Mutating an antibody Fv against a SitI3 family protein

The target is a SitI3 family protein from Nostocales, possibly a single domain of it: MALSYGLELETDLSPKQVLQILAQKLDLKWQQETLHGSGVMINSHIEDADDQLLFAEKFAYQPSVLVGFRVNPNQDFEQGMRTMIRSCMDLLTQIKGNAVLLFNYETLVFQRINHELIFNQEMCEPWIQAEMTNLNLPYKLQSLVSPFL

The starting heavy and light variable domains, with each chain numbered sequentially: VH: DVQLQESGPSLVKPSQTLSLTCSVTGDSKNIVDWSWIRKFPGNRLEYMGYVDDFGWTFYNPSLKSRISITRDTSKNQYYLDLNSVTTEDTATYYCANTFFYYWGQGTLVTVSA VL: DIVLTQSPATLSVTPGNSVSLSCRASQSAGLLLHWYQQKSHESPRLLIKAVSYRLSGIPSRFSGSGSGTDFTLSINSVETEDFGMYFCQQGKGALMTFGGGTKLEIK

Folding the sequences together gives this model.
């Protein structure tokens, strides 16, 4: 199944500037306005005004940029998933605003609110924990409610 | 709301191609992936595959040499082609969105000489 | 592939009694385990998403629980309209798979 993840960023950067951060540090290649890695395609868009209001209600911030990840279930699936997580962490290291990652735009994977990164415990697989350890990035594990379910 | 309706033949002969259409009506602009699922006699469900708005497909490996799932976005229609059918392909065929919030009513296809 | 094994295959119950339906995954499904009801001559109906999130319009007598590889659908005080097939489905693997189903029937 094609897996869709959305990173909802609070930032003054444009969608293109956000993708340029990823292109500098990861083995990703441009195809027009998208980035492609092994098993993954990454795009970015200005956040829709209606969705900004929903996030204000549920998370107390308004994202300005949506970064979309499409992970290929047929080819390089595990590498695509790892690249998606690494891309998110690279962006969070360089962009200081609030952020939320949703699976299928409904299931909460992690949030960073007021500089505190919390992974949803039931969505945080051992391989993700290993990636966070390899990156030496602090985070907490908690069971989080997915408010869009 | 979104509504899905399967259409196609109810009887197909062995060795022929089973071809079905899923017609989607209502507000479907936020739904990007469309799946086919079948239920065999005896109530076993099998996920067959999907097609998405980016042209990516996924097919169940057990079917990959025989299955094709395509779309016509201008008609808001999605298609299943299953080649070289046998009596073991007799089932009720459903279309659904990939996260299965919306299902069609199902169409029984019998493969018989 | 993630194989889902549902037990029992058939569950006979008198209305008013409570039941639990089991779904076991061959490897962890995380939160991506969902439950469906299918009554005779109807399409499957999503009951519970992400282990425990009951959809709008689903009676509160239905609940889901579990984690990792072991999941349970509970029906408190079964009503006559609840008889039919129940399926679990995982969405973590590249190939989505369904359990073999539990038939809930009147005793």
């Amino acid at each position: 199944m094609a897996l869709s993840y959305g990173l909802e960023l609070e930032t003054d950067l444009s969608p293109k500037q956000v993708l340029q951060i990823l292109a500098q540090k990861l083995d990703l290649k441009w195809q027009q306005e998208t980035l492609h890695g092994s098993g993954v395609m990454i795009n970015s868009h200005i956040e829709d005004a209606d969705d900004q209001l929903l996030f204000a209600e549920k998370f107390a911030y308004q994202p300005s940029v949506l970064v979309g990840f499409r992970v290929n279930p047929n080819q390089d699936f595990e590498q695509g998933m790892r690249t998606m997580i690494r891309s998110c962490m690279d962006l969070l290291t360089q962009i200081k605003g609030n952020a939320v990652l949703l699976f299928n735009y409904e299931t909460l994977v992690f949030q960073r609110i007021n500089h505190e990164l919390i992974f949803n415990q039931e969505m945080c697989e051992p391989w993700i924990q290993a990636e966070m350890t390899n990156l030496n990035l602090p985070y907490k594990l908690q069971s989080l409610v997915s408010p869009f379910l | 709301d979104v509504q899905l309706q399967e259409s196609g033949p109810s009887l197909v002969k062995p060795s022929q191609t089973l071809s079905l259409t899923c017609s989607v009506t209502g507000d479907s602009k936020n739904i990007v992936d469309w799946s086919w699922i079948r239920k065999f006699p005896g109530n076993r469900l099998e996920y067959m595959g999907y097609v998405d708005d980016f042209g990516w497909t996924f097919y169940n490996p057990s079917l990959k040499s025989r299955i094709s799932i395509t779309r016509d976005t201008s008609k808001n229609q999605y298609y299943l082609d299953l080649n070289s059918v046998t009596t073991e392909d007799t089932a009720t065929y459903y279309c659904a969105n990939t996260f299965f919030y919306y299902w069609g009513q199902g169409t029984l296809v019998t493969v018989s000489a | 592939d993630i194989v889902l094994t549902q037990s029992p295959a058939t569950l006979s119950v008198t209305p008013g009694n409570s039941v639990s339906l089991s779904c076991r995954a061959s490897q962890s499904a995380g939160l991506l385990l969902h439950w469906y009801q299918q009554k005779s001559h109807e399409s499957p109906r999503l009951l519970i998403k992400a282990v425990s999130y009951r959809l709008s319009g689903i009676p509160s007598r239905f609940s889901g629980s579990g984690s990792g590889t072991d999941f349970t659908l509970s029906i408190n005080s079964v009503e006559t309209e609840d008889f039919g097939m129940y399926f679990c489905q995982q969405g973590k693997g590249a190939l989505m798979t369904f359990g073999g189903g539990t038939k809930l029937e009147i005793k």

All structures here are computed, and every verdict on binding comes from a prediction about the interface, not a measurement.

1. Q: Does heavy F99L deserve priority over the starting design? A: Yes, predicted binding rises. In CDR-H3, the phenylalanine lies against target M1, F103 and N104, whereas the leucine keeps only N104. Having fewer contacts does not explain a gain, though a smaller hydrophobic side chain may fit this spot more easily than a rigid ring. This mutant becomes the incumbent, the design to beat.

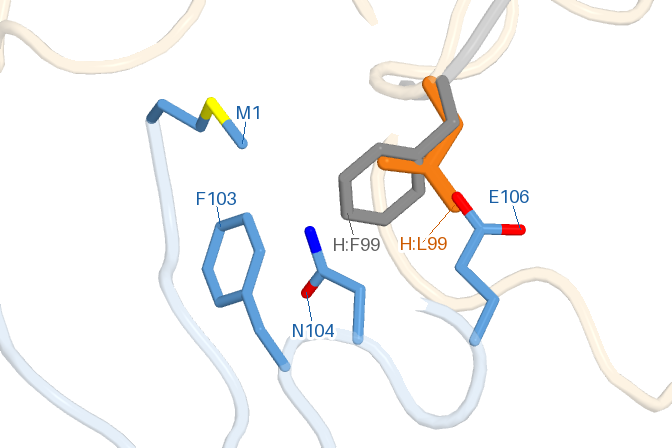
Heavy F99L beside target M1, F103, N104 and E106, with the old side chain gray, the new one orange and the target's residues blue. Each close-up shows one of several predicted models, with close polar atoms joined by dashes; a bond that most other predictions lack is treated as absent in the text.

2. Q: Is light Y53H better, worse or a tie? A: A predicted tie. This CDR-L2 tyrosine rests on target L149, and the histidine rests on neighboring F148 instead. One ring contact replaces another, plausibly an even trade, and the incumbent stays.

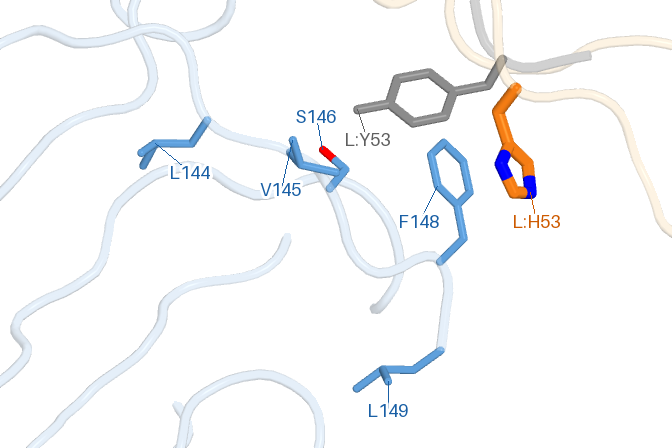
Light Y53H with target residues L144 to S146, F148 and L149.

3. Q: Does heavy F54I + light A94P increase binding, decrease it or leave it unchanged? A: The prediction is an increase. In CDR-H2, heavy F54 covers target M41 and R70, while isoleucine retains M41. In CDR-L3, light A94 makes a backbone hydrogen bond with target M1, whereas proline nestles against target P73 and F77. Meanwhile, heavy D53 takes over a salt bridge to target R70 from heavy D33.

Proline may stiffen the loop while matching a nonpolar patch, but neither mutation can be credited alone. Both enter the incumbent.

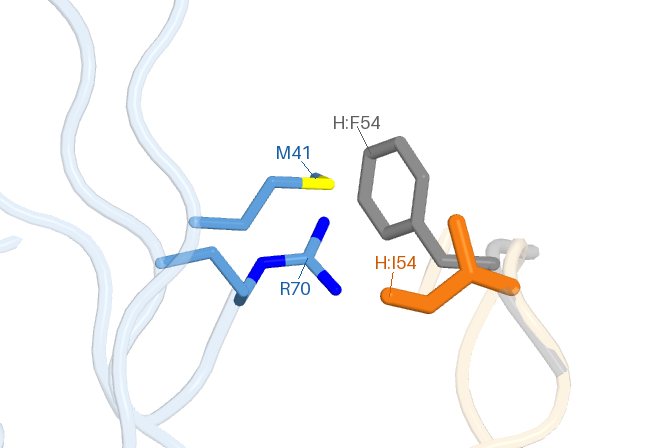
Heavy F54I with target M41 and R70.

4. Q: Is heavy Y50E + light G91R likely to harm binding? A: Yes, the computed result is far worse. Heavy Y50, in CDR-H2, sits against target A2; the glutamate touches target M1 and hydrogen-bonds to the backbone of both residues. Light G91, in CDR-L3, only grazes target F103, and the arginine reaches target M1.

The added contacts do not account for the loss. Crowding two charged groups around a methionine may cost more in shed water than the new bonds repay, although either mutation could be responsible. The incumbent stays.

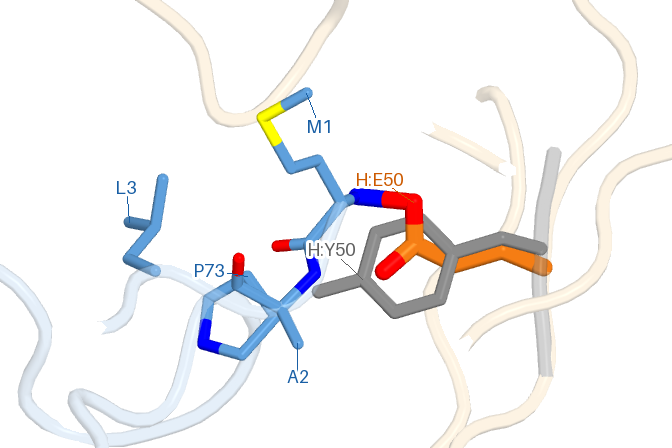
Heavy Y50E with target M1, A2, L3 and P73.

5. Q: Would light L31W be worth keeping? A: No, modelled binding declines sharply. Leucine and tryptophan at this CDR-L1 position both touch target E122 and M123. Elsewhere, light K49, A50 and Y53 lose target F148, with light K49 and Y53 moving to target L149. The bulky indole may disturb how the light chain sits, though the contacts alone do not explain so large a drop. Leucine remains.

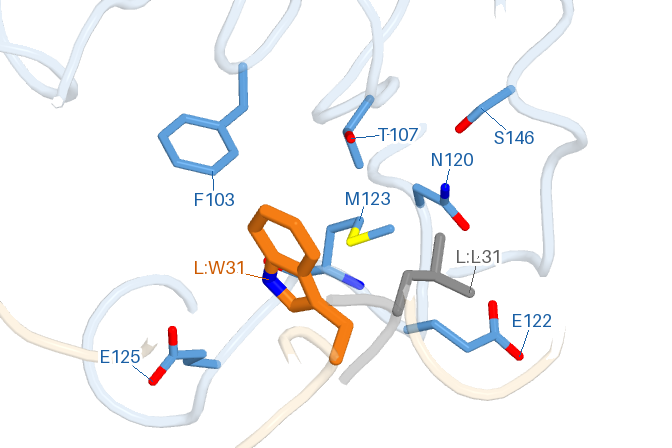
Light L31W among target residues including F103, E122, M123 and E125.

6. Q: Should heavy D52E + heavy Y101R move up the list of binders to make? A: There is no particular reason, as predicted binding is about the same. The longer acid at heavy 52, in CDR-H2, preserves the salt bridge to target R70 and adds contact with target A2. In CDR-H3, heavy Y101 touches and hydrogen-bonds to target E106, but arginine finds no stable partner despite its complementary charge. A gain could be masking a loss, or both changes could be mild. Neither is adopted.

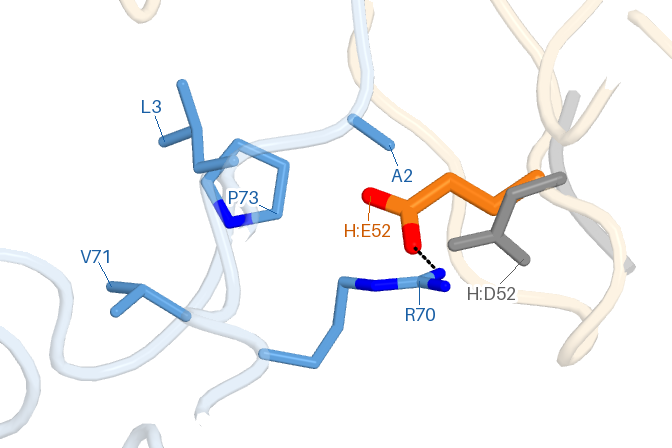
Heavy D52E with target A2, L3, R70, V71 and P73.

7. Q: Better, worse or tie: where does heavy D52G + light P94T land? A: It is computed to tie. Glycine gives up the salt bridge from heavy 52 to target R70, but the binder shifts its pose and heavy D33 bridges to that arginine. Threonine at light 94 touches target P73 and F77, as proline does. The acids around target R70 seem able to cover for one another. The incumbent is unchanged.

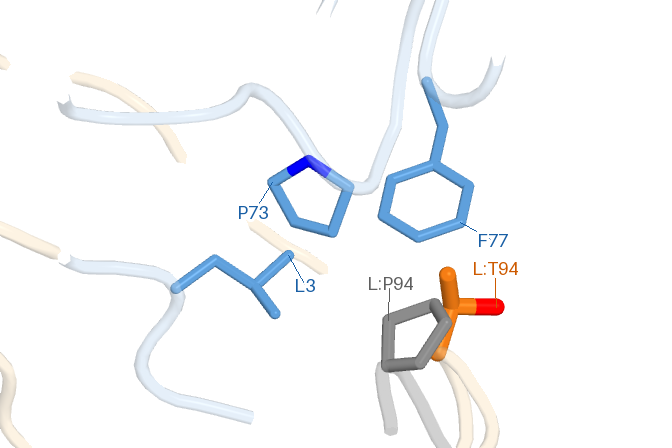
Light P94T with target L3, P73 and F77.

8. Q: How should the effect of light M96V on binding be classified? A: As a predicted increase. This CDR-L3 methionine merely brushes target A2, while valine settles against target M1. That residue also gains contact with heavy Y50 and hydrogen bonds from its backbone to heavy Y47 and the light P94 backbone, though it loses heavy V32. A short, branched side chain probably leaves room for the start of the target chain to seat itself. The mutation joins the incumbent.

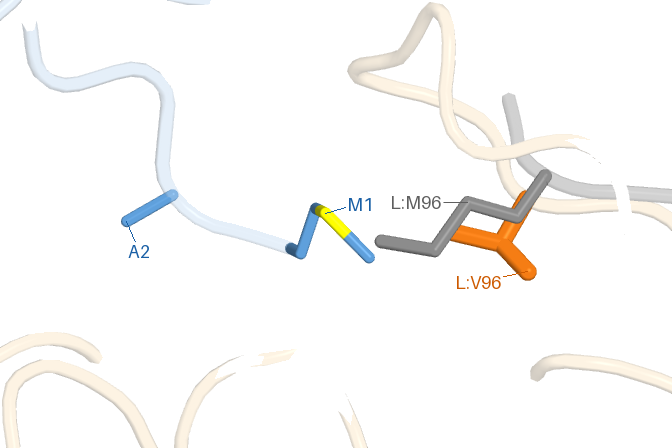
Light M96V with target M1 and A2.

9. Q: Should we expect harm from heavy F58E + heavy Y101W? A: Yes, the prediction is far worse. In the incumbent, heavy F58 of CDR-H2 lies on target P73, and heavy Y101 hydrogen-bonds to target E106. The mutant cannot be placed reliably on the target, so its new contacts are unknown. Glutamate is a poor chemical match for a proline ring, and tryptophan adds bulk while removing the hydroxyl, but the blame cannot be divided. Both are discarded.

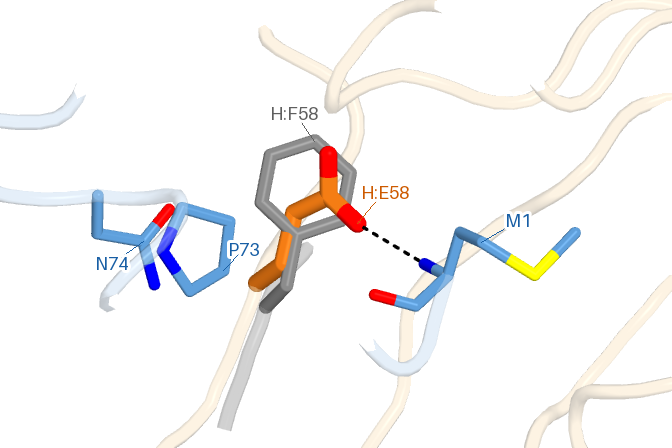
Heavy F58E with target M1, P73 and N74.

10. Q: If light Y53L + light K92N were adopted, would they earn their place? A: No, predicted binding declines. Light Y53 has no consistent contact in this incumbent, and leucine picks up target L149. In CDR-L3, light K92 forms a salt bridge with target E125, which the shorter, neutral asparagine hardly reaches. The lost charge pair is the likelier cause, although this mutant does not isolate it. The incumbent holds.

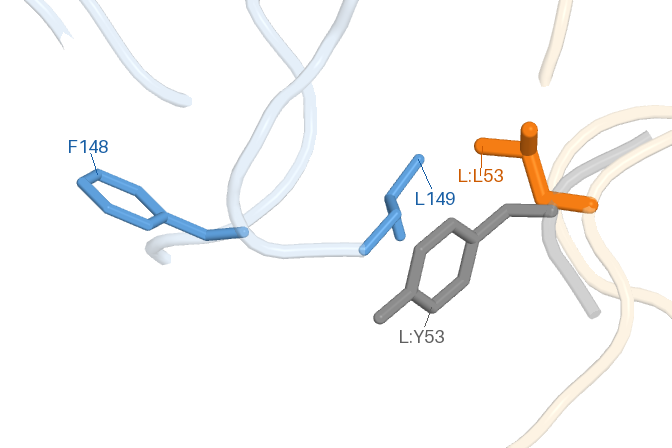
Light Y53L with target F148 and L149.

11. Q: Is light Y53N one to prioritize? A: Not particularly, since modelled binding stays about level. Asparagine touches target L149 where tyrosine has no steady partner. That contact seems to be worth little, and the incumbent keeps its tyrosine.

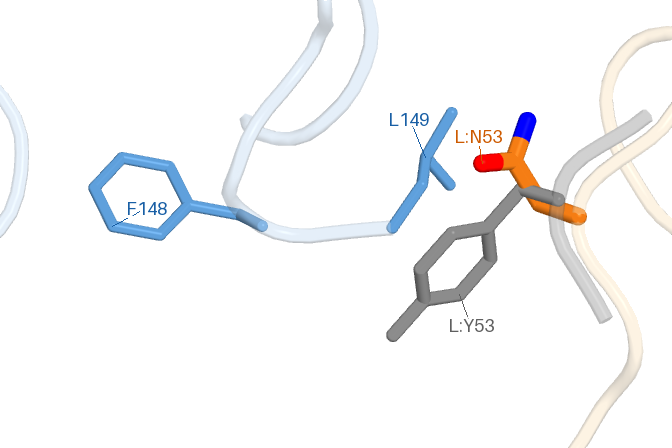
Light Y53N with target F148 and L149.

12. Q: Which tag fits heavy V32I: better, worse or tie? A: Tie, by prediction. In CDR-H1, both valine and isoleucine only skim target A2, S4 and R70. The extra carbon apparently neither fills a pocket nor collides with anything, and valine stays.

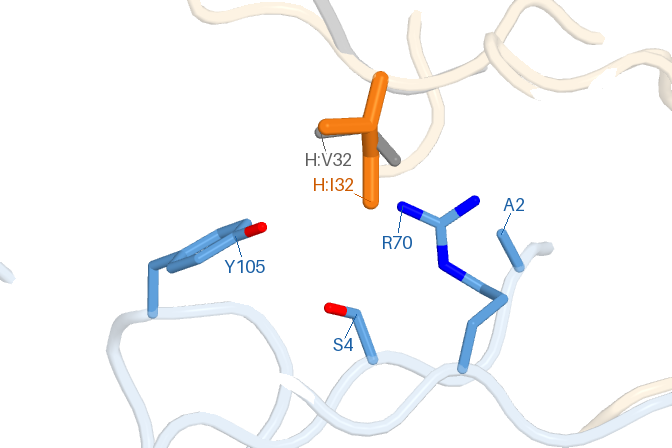
Heavy V32I with target A2, S4, R70 and Y105.

13. Q: With light G91T, is binding increased, decreased or unchanged? A: Computed binding is essentially unchanged. Glycine is barely within reach of target M1 and F103, while threonine makes firmer contact with target M1. There seems to be room for a small neutral side chain but no clear reward, so the incumbent stands.

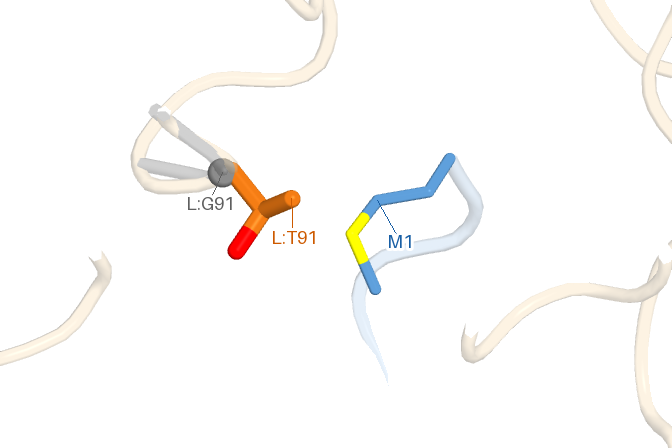
Light G91T with target M1.

14. Q: Is light K92L likely to be harmful? A: Yes, predicted binding falls steeply. The salt bridge to target E125 disappears, and leucine scarcely touches the glutamate. With only one mutation involved, the loss belongs to this position, and it supports the suspicion about light K92N in mutant 10. Neither neutral replacement can supply the positive charge that this site appears to need. Lysine remains.

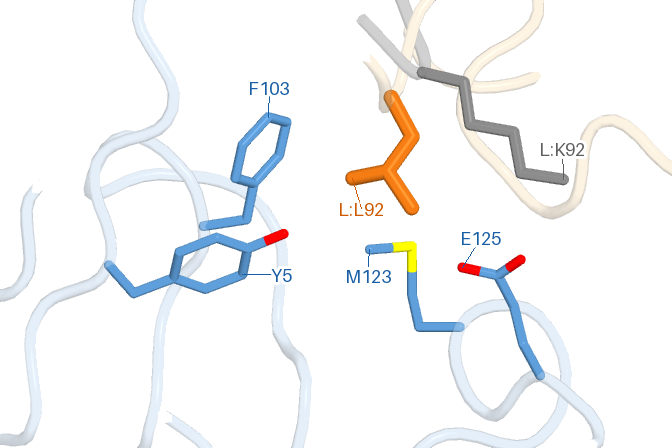
Light K92L with target Y5, F103, M123 and E125.

15. Q: Would light Y53H be worth keeping on the present incumbent? A: Not especially, as predicted binding barely moves. Histidine again meets target F148, this time replacing a tyrosine with no lasting contact. Two ties for histidine and one for asparagine suggest a tolerant position. The incumbent stays.

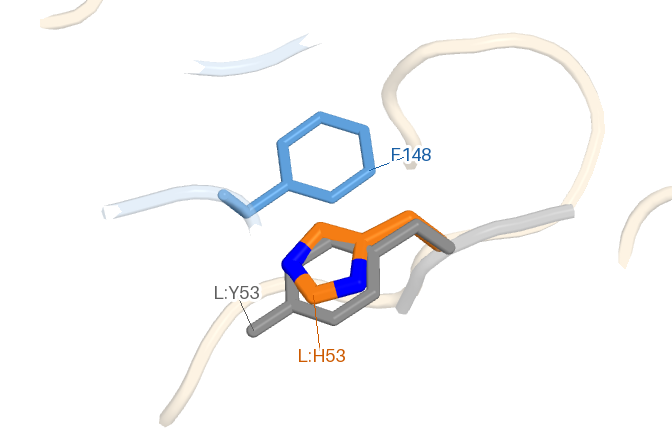
Light Y53H with target F148.

The best design is mutant 8, carrying heavy F99L + heavy F54I + light A94P + light M96V. Its modelled interface is confident, and it is predicted to bind far better than the start.

Its sequence is: VH: DVQLQESGPSLVKPSQTLSLTCSVTGDSKNIVDWSWIRKFPGNRLEYMGYVDDIGWTFYNPSLKSRISITRDTSKNQYYLDLNSVTTEDTATYYCANTLFYYWGQGTLVTVSA VL: DIVLTQSPATLSVTPGNSVSLSCRASQSAGLLLHWYQQKSHESPRLLIKAVSYRLSGIPSRFSGSGSGTDFTLSINSVETEDFGMYFCQQGKGPLVTFGGGTKLEIK

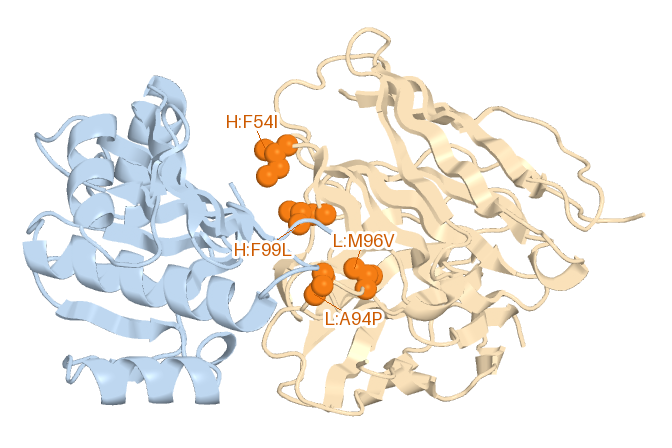
The whole final complex, with the target pale blue, the binder pale orange and the side chains that differ from the start shown as orange spheres.

The predictions favor a snug, largely nonpolar seat for target M1 and A2, with valine at light 96, leucine at heavy 99, and tyrosines at heavy 47 and 50. They also favor the pairing of heavy I54, on target M41, with light P94, on target L3, P73 and F77. Heavy W56, never varied, covers target M41 and R70 to N72, while heavy F58 lies on target P73.

Among the charged contacts, the clearest preference is for lysine at light 92 opposite target E125. Target R70 pairs with heavy D52 and D53, though the acid serving it can change, and target E106 is met by light K49 and heavy Y101. Light 53 shows latitude, as do heavy 32 and light 91 for modest changes.

The models argue against a neutral residue at light 92 and against tryptophan at light 31, where leucine suits target E122 and M123. On evidence from paired mutations only, they also discourage putting charges beside target M1 or replacing the aromatic ring on target P73 with an acid.